User: The target is a DUF6916 domain-containing protein from Acidobacteriota, possibly just one domain of it: MLDTLNYEELAAQVNTKFLVTEMADPFELELIEATERRITPSQEVFSLIFLGPKDLLLPQRMYQLAHARLGDGVLFLVPIEHSETGVKYEAAFNRLINPADFKRD

The starting binder is a nanobody, numbered sequentially along its chain: QVQLQESGGGSVQAGGSLRLSCVASGSTSGIYLMDWYRQAPGKQRELVAGIFSSGRTRYGDFVKGRFTISRDNAKNTVYLQMDSLKPEDTAVYYCAALKFLSGTSYEKYWGHGTQVTVSS

Here is the predicted structure of the unmutated complex.
Amino acid sequence: MLDTLNYEELAAQVNTKFLVTEMADPFELELIEATERRITPSQEVFSLIFLGPKDLLLPQRMYQLAHARLGDGVLFLVPIEHSETGVKYEAAFNRLINPADFKRD
Amino acid sequence: QVQLQESGGGSVQAGGSLRLSCVASGSTSGIYLMDWYRQAPGKQRELVAGIFSSGRTRYGDFVKGRFTISRDNAKNTVYLQMDSLKPEDTAVYYCAALKFLSGTSYEKYWGHGTQVTVSS
């Protein structure tokens, strides 16, 4: 599921297309950025930034997405910028981490 | 290069049941998602149900447990079992397939539709 993939898997797909599959015609989003990952003792935090068409604004909610290599999943998308080049959406990841999962060496 | 053929539509009284079938043929390798959509006159097409290549299913909110999507991989066929039908379910029902190609390219295919009519 897209929401459970690790940061490296997601970041490797910057500049590729994801599809919103809830509509009769697939709605394309391009992953244009995976923000710098920040790790604290209890959390892993990063965002995916998507670029969509300028002529249709997706309201803030959960969307079913699909990617040819990564598979499918539900991401919460927030529109954060509307310009002549399109609409940017943020999917924020804020994952709880078990401290024992970190390799200390 | 994928052809989709729907069948099983028809007329039924409210409370009745119908089973729709969609057979996929042609270059079916790479089909990732098979969906049923419906369109009533004057309305937009809306998602009814879908089944992913993994077997995971999804439903439109209006279904509320009344419909069930299933698949027979050996026959490249998906089914929509529709129970407890209501007059508002009257629509043309379309089969759709989403196929991923090499890279991140994709194609979307549509069947010709089958009419479902539910009378009160």

How does it sit on the target?

Expert: All structures and binding outcomes here are computed by a model, and none is measured. The binder's CDR3 covers the target's strand residue L19 and its surroundings, while CDR1 and CDR2 reach the target's T21, Q64, A66 and D72. The binder's framework residues Y37 and W110 meet a target loop around A24.

User: The binder's F52, in CDR2, rests against the target's Q64 and D72. What does F52H mean for binding?

Expert: Reduced binding is predicted, so the starting design stays. The mutant has no reliable pose. Histidine is smaller and more polar, and may cover this strand surface less well.

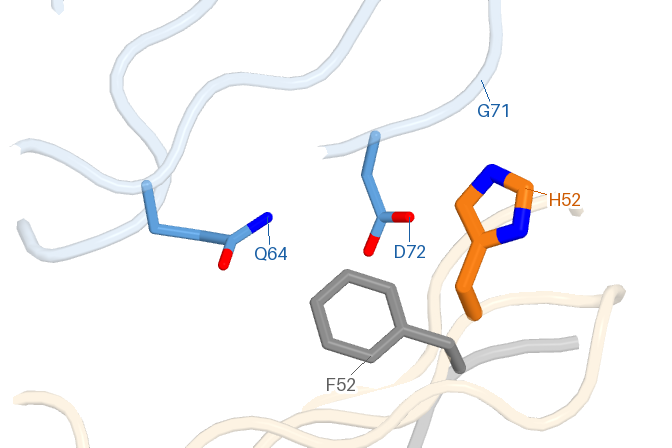
F52H near the target's Q64, G71 and D72, with the old side chain gray, the new one orange and target residues blue. Throughout, dashed lines are the polar contacts of just the one model drawn; the discussion ignores those that don't recur across predictions.

User: In CDR2, R56 hydrogen-bonds to the target's Q64 and forms a salt bridge with D72, while R58 bonds to and packs against T21. E107 in CDR3 has no steady partner. Does R56S/R58T/E107Y change the hold?

Expert: Yes, it is predicted to hold better, and becomes the best design so far. S56 hydrogen-bonds to D72, T58 only grazes Q64, and Y107 makes no lasting contact. The binder also gains bonds from S54 to D72 and from Y37 to the T21 backbone, and L47 meets E22, though F100 leaves A66. Shorter side chains may let CDR2 settle closer, but no single mutation can be credited.

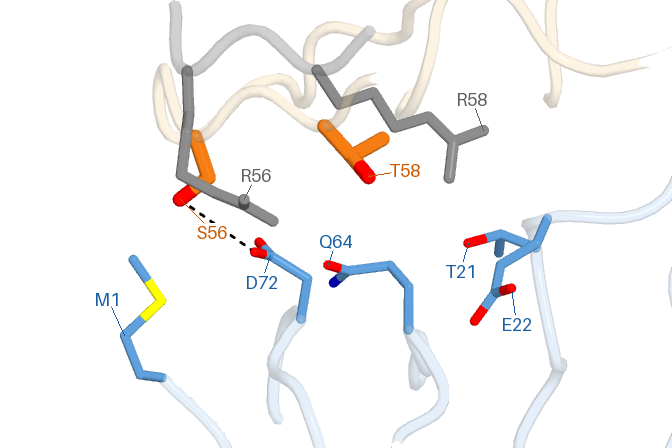
R56S and R58T with the target's M1, T21, E22, Q64 and D72.

User: Y106 in CDR3 lies across the target's L19, P26 and E28, hydrogen-bonding to E28. What is the expected effect of Y106I?

Expert: It is expected to diminish binding greatly. No credible pose emerges, probably because isoleucine offers neither the broad ring nor the hydroxyl.

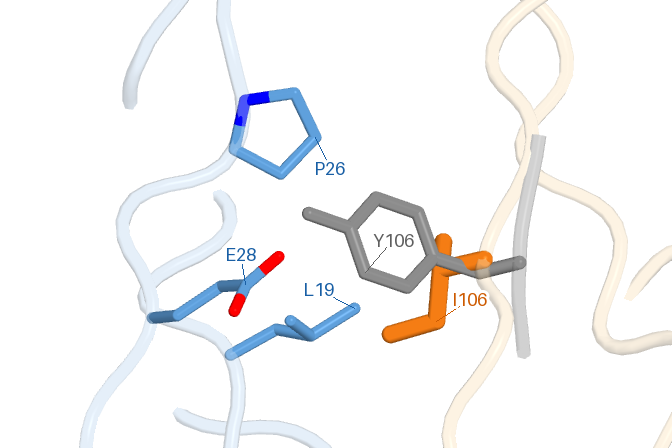
Y106I overlaid on the earlier pose, with the target's L19, P26 and E28.

User: L98, also in CDR3, packs against the target's L19. Does L98Q bind more or less avidly than the best design so far?

Expert: Far less avidly, by prediction. The model cannot place the mutant with confidence. A polar amide is probably a poor substitute in a leucine-to-leucine contact.

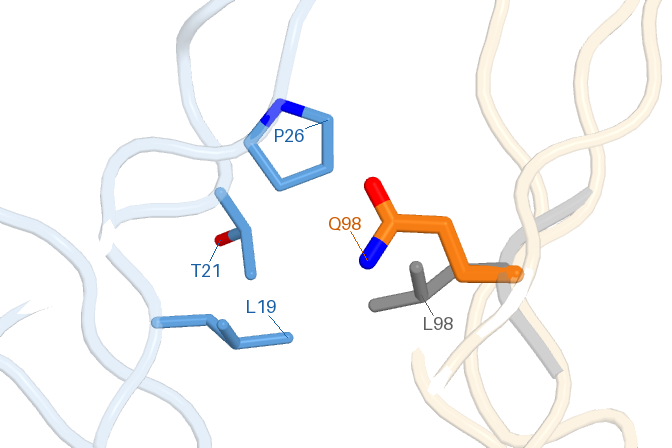
L98Q overlaid on the earlier pose, with the target's L19, T21 and P26.

User: L33 in CDR1 touches the target's T21, T58 grazes Q64, and F100 in CDR3 covers L19, H67 and A68. Sum up L33E/T58D/F100Y.

Expert: Sharply reduced binding is predicted, with no dependable pose. Two new negative charges near the target's acidic E22 and D72 could be responsible, but the mutations cannot be separated here.

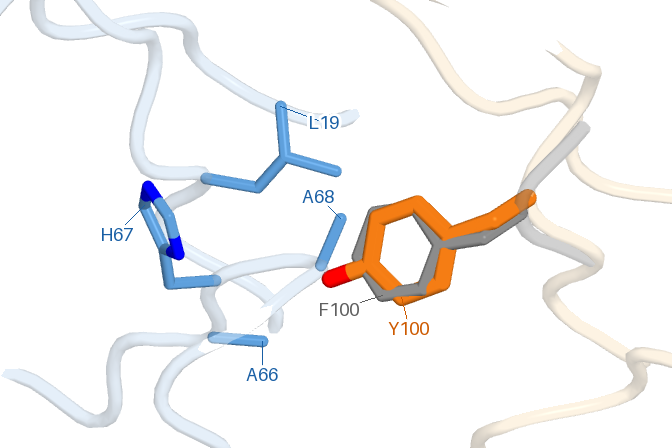
F100Y overlaid on the earlier pose, with the target's L19, A66, H67 and A68.

User: Y32 in CDR1 touches the target's A66, G71 and D72, and bonds to D72's side chain and backbone. F52 rests on Q64 and D72, and S56 bonds to D72. Does Y32P/F52I/S56R hold any differently?

Expert: Yes, it is predicted to lose much of its hold, and its pose is uncertain. Three of the binder's partners for D72 change together, so any of them may contribute.

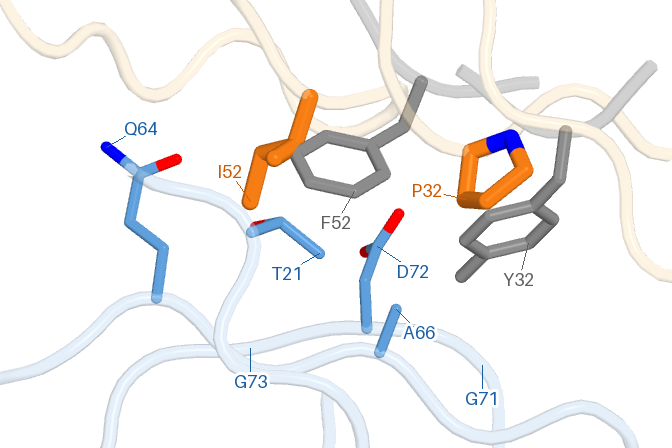
Y32P and F52I with the target's T21, Q64, A66, G71, D72 and G73.

User: S54 in CDR2 bonds to the target's D72. In CDR3, F100 covers L19, H67 and A68, and G103 skims A68. What should I expect from S54R/F100M/G103L?

Expert: Expect greatly diminished binding. No convincing pose is found. Large side chains replacing serine and glycine might crowd the interface or distort the loops, though neither is tested alone.

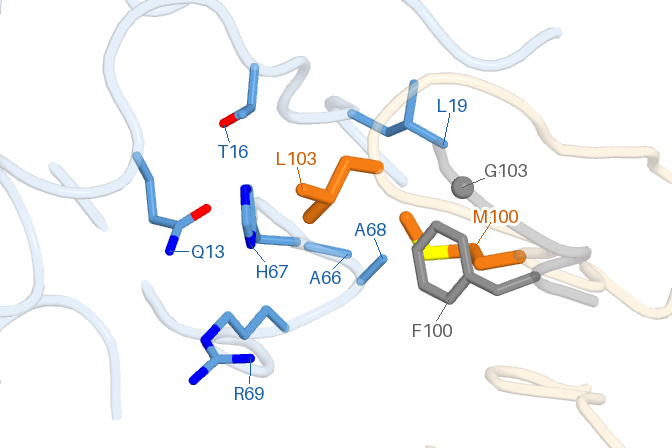
F100M and G103L with the target's Q13, T16, L19, A66, H67, A68 and R69.

User: F52 meets the target's Q64 and D72, F100 meets L19, H67 and A68, and Y106 spans L19, P26 and E28. Is F52Q/F100L/Y106M more or less avid?

Expert: Much less avid in the model, which settles on no pose. Three aromatic rings go at once. The earlier single mutants make positions 52 and 106 plausible causes.

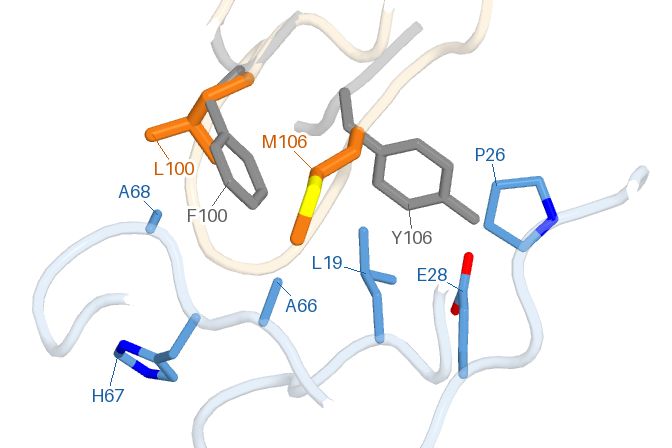
Y106M and F100L overlaid on the earlier pose, with the target's L19, P26, E28, A66, H67 and A68.

User: T58 only brushes the target's Q64. What is the consequence of T58Q?

Expert: Enhanced binding is predicted, making this the best design so far. Q58 packs against the target's T21 and hydrogen-bonds to its side chain and backbone. The binder's F52 also reaches T21, and Y37 gains a bond to the A24 backbone. Glutamine seems to supply reach that threonine lacks, recovering the original arginine's contacts without its charge.

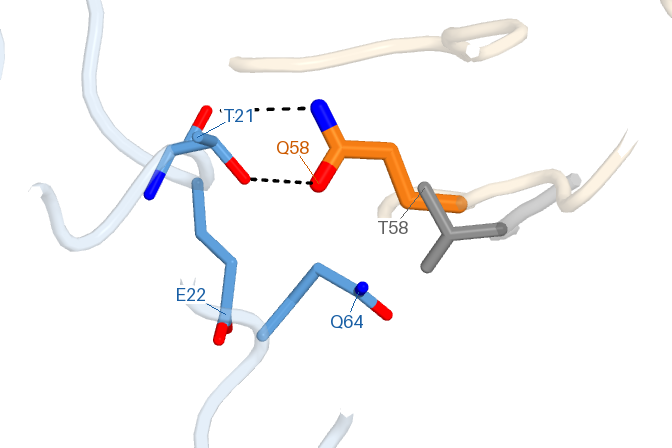
T58Q with the target's T21, E22 and Q64.

User: Y107 has no steady contact with the target. If we swap in Y107E, restoring the original residue, does the hold change?

Expert: Yes, the prediction is a better hold, and this is now the best design so far. E107 has no steady partner either, so contacts do not explain the gain. It does suggest that the earlier triple mutant owed its advantage to the CDR2 mutations.

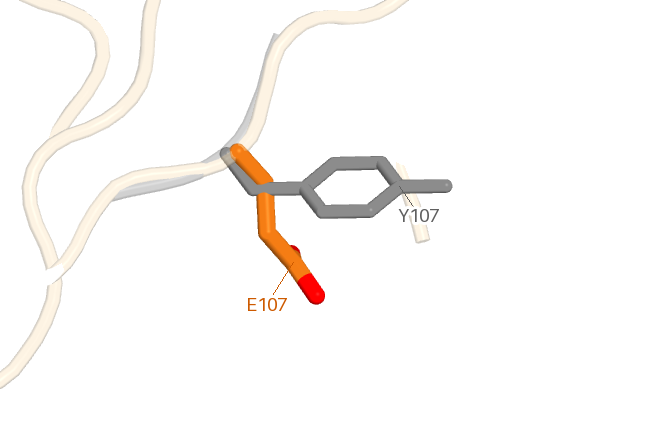
Y107E, with no target residue close enough to be drawn.

User: Y32 still touches the target's A66, G71 and D72, with hydrogen bonds to D72. What effect is expected from Y32I?

Expert: It is expected to enhance binding, and becomes the best design so far. I32 merely brushes A66 and makes no bond to D72, while the binder's K108 gains packing against A24. The contacts offer no clear reason, but the tyrosine's bonds appear dispensable, perhaps because S54 and S56 already satisfy D72.

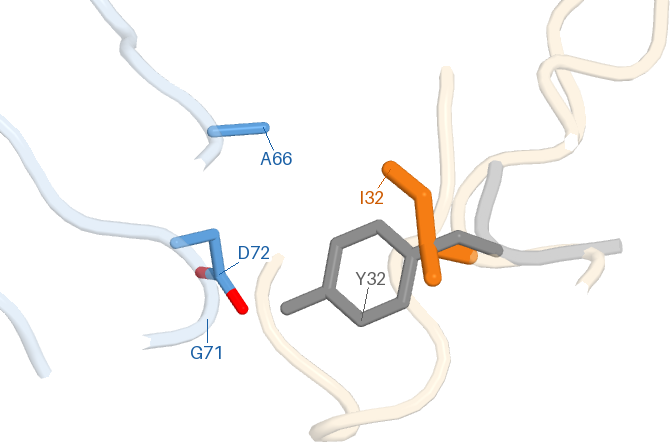
Y32I with the target's A66, G71 and D72.

User: Back to L98, which sits against the target's L19. Does L98G bind more or less avidly?

Expert: Far less avidly, the model predicts, and no trustworthy pose remains. Glycine probably leaves a hollow beside L19. Together with L98Q, this suggests the position needs nonpolar bulk.

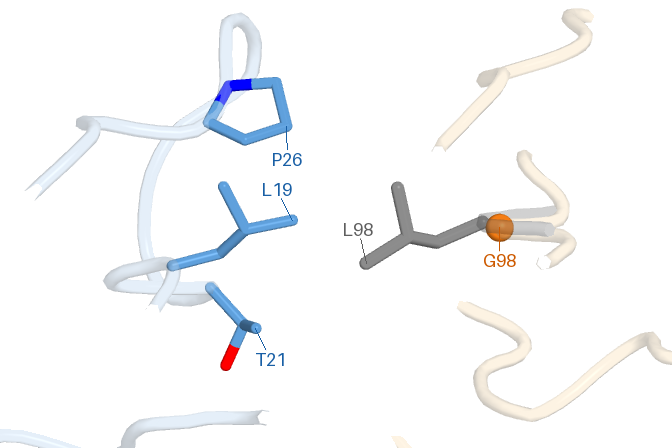
L98G overlaid on the earlier pose, with the target's L19, T21 and P26.

User: T104 in CDR3 leans on the target's K17. Summarise T104S.

Expert: Predicted binding is essentially unaltered, so T104 stays. Serine makes only glancing contact with K17, suggesting that threonine's methyl group adds little.

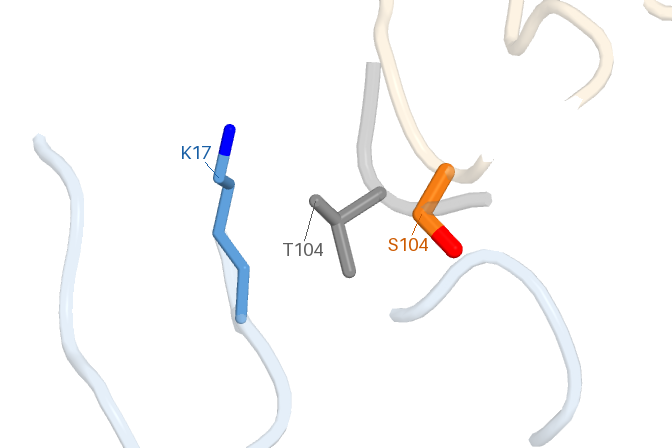
T104S with the target's K17.

User: F100 now covers the target's L19, A66, H67 and A68. Does F100A hold any differently?

Expert: Not really; the predicted hold is about the same, and F100 is kept. Alanine touches only A68. The binder's T104 gains T16, and both T104 and Y106 bond to the K17 backbone. Meanwhile Y106 loses P26 and its bond to E28, and L47 leaves E22. CDR3 seems to compensate by shifting toward K17.

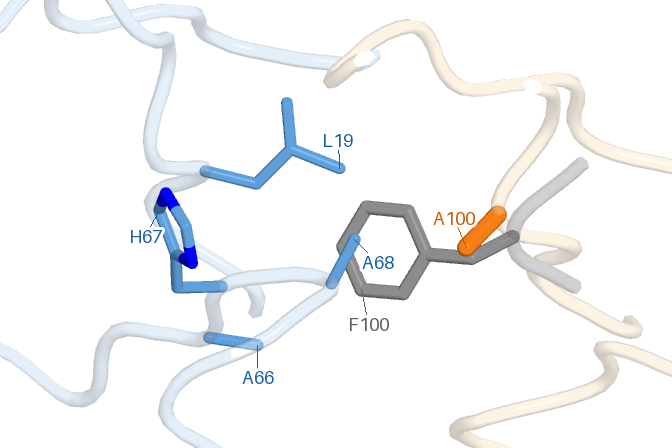
F100A with the target's L19, A66, H67 and A68.

User: Y106 lies on the target's K17, L19, P26 and E28, and bonds to E28. What is expected of Y106F?

Expert: It is expected to diminish binding greatly. The ring still packs against L19, P26 and E28, but the hydrogen bond and the K17 contact disappear. The hydroxyl therefore seems important, although F100A suggests that Y106 can trade E28 for another hydrogen-bond partner.

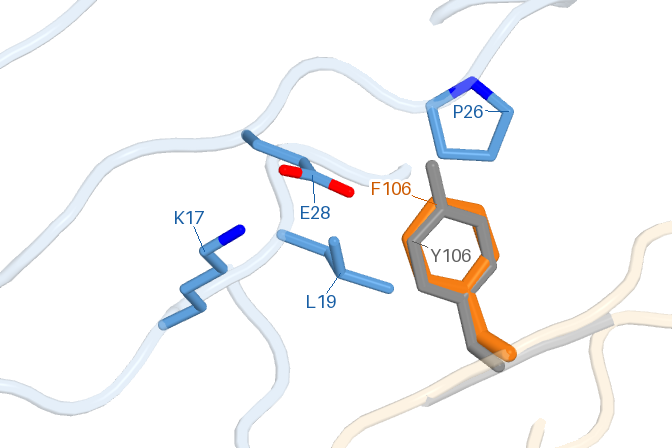
Y106F with the target's K17, L19, P26 and E28.

User: S56 hydrogen-bonds to the target's D72. Is S56H more or less avid than the best design so far?

Expert: About equally avid in the prediction, so serine remains. Histidine keeps the bond and adds packing against M1 and D72, to no evident benefit. Either residue seems adequate as a donor.

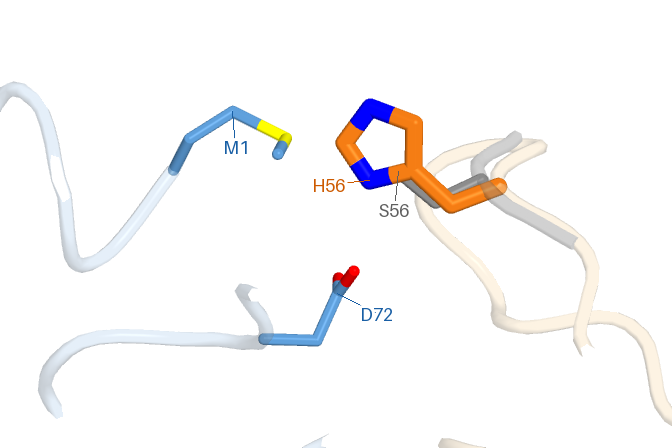
S56H with the target's M1 and D72.

User: Q58 packs against the target's T21 and Q64, and bonds to T21's side chain and backbone. What does Q58K do to binding?

Expert: Reduced binding is predicted. Lysine keeps the bonds and the Q64 contact but no longer packs against T21, and the binder's L47 loses E22. A neutral amide may fit more snugly here than a flexible, charged chain.

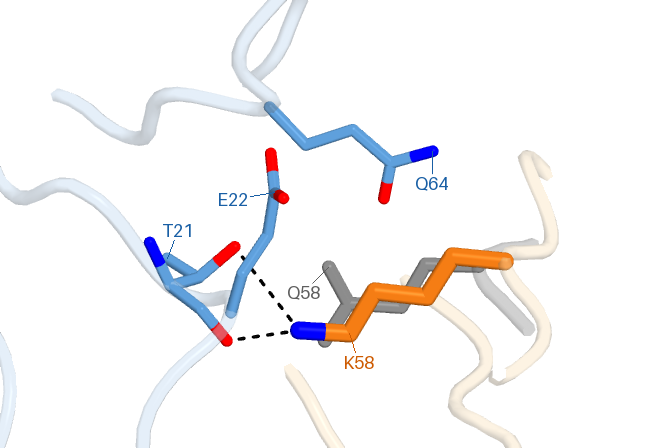
Q58K with the target's T21, E22 and Q64.

User: F100 remains on the target's L19, A66, H67 and A68. Does F100Y on its own change the hold?

Expert: Not really; it is modelled as much the same, and is not carried forward. Tyrosine still covers L19, H67 and A68, and trades packing on A66 for a bond to its backbone. This points toward L33E or T58D as the trouble in L33E/T58D/F100Y, although the surrounding design has changed since.

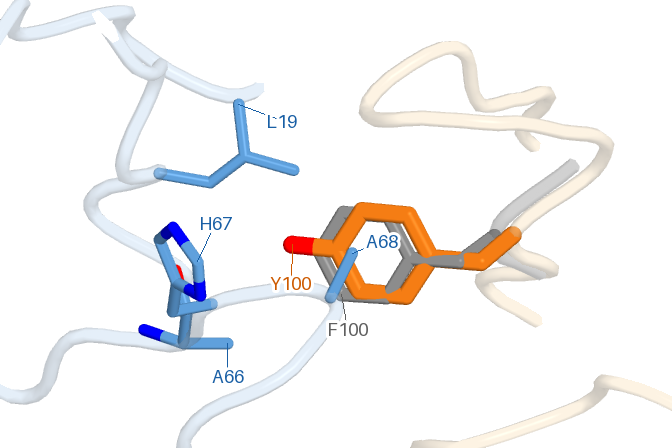
F100Y with the target's L19, A66, H67 and A68.

User: L33 packs against the target's T21. What is the expected effect of L33I?

Expert: Binding is expected to fall steeply. Isoleucine hardly reaches T21, and the binder's L98 loses its contact with L19. Branching closer to the backbone probably disturbs both contacts, so shape appears to matter even at equal size.

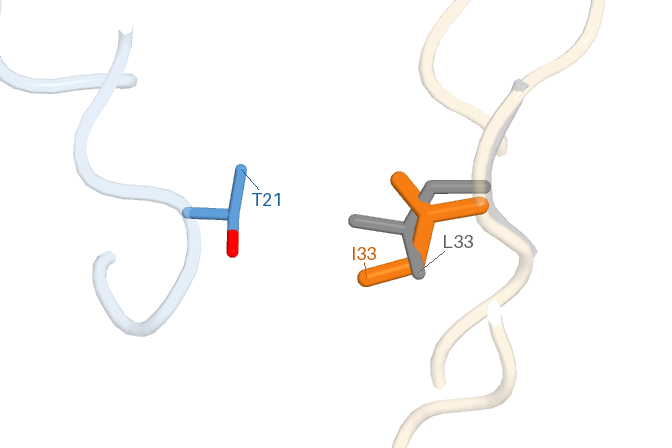
L33I with the target's T21.

User: Which design is best overall?

Expert: The one carrying Y32I/R56S/R58Q relative to the start: QVQLQESGGGSVQAGGSLRLSCVASGSTSGIILMDWYRQAPGKQRELVAGIFSSGSTQYGDFVKGRFTISRDNAKNTVYLQMDSLKPEDTAVYYCAALKFLSGTSYEKYWGHGTQVTVSS

It is predicted to bind far better than the starting design, with a confidently modelled interface.

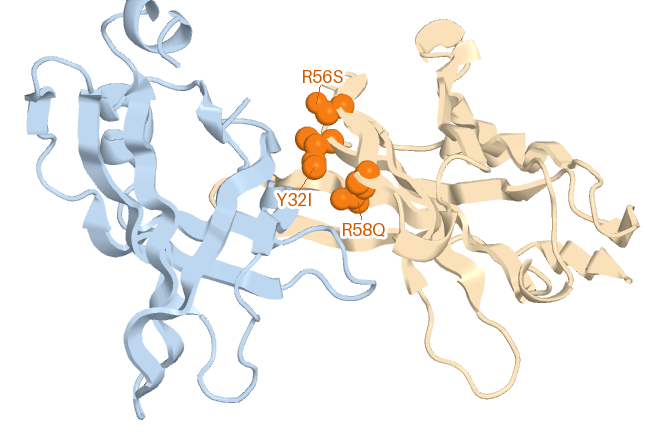
The final complex, with the target pale blue, the binder pale orange and side chains that differ from the start as orange spheres.

User: What does this target want from a binder?

Expert: The predictions favor leucine at binder position 98 against the target's L19, leucine at 33 against T21, and tyrosine at 106, packing over L19 and P26 with its hydroxyl available to E28. In CDR2 they favor phenylalanine at 52, glutamine at 58 to engage T21, and hydrogen-bond donors at 54 and 56 for D72. The binder's Y37, K108 and W110 meet the loop around A24, but are never varied.

Positions 100 and 104 tolerate the single mutations tried, while isoleucine at 32 and glutamate at 107 are preferred to tyrosine despite little or no contact. The predictions argue against shrinking 98 or making it polar, isoleucine at 33, histidine at 52, lysine at 58, and losing the hydroxyl at 106.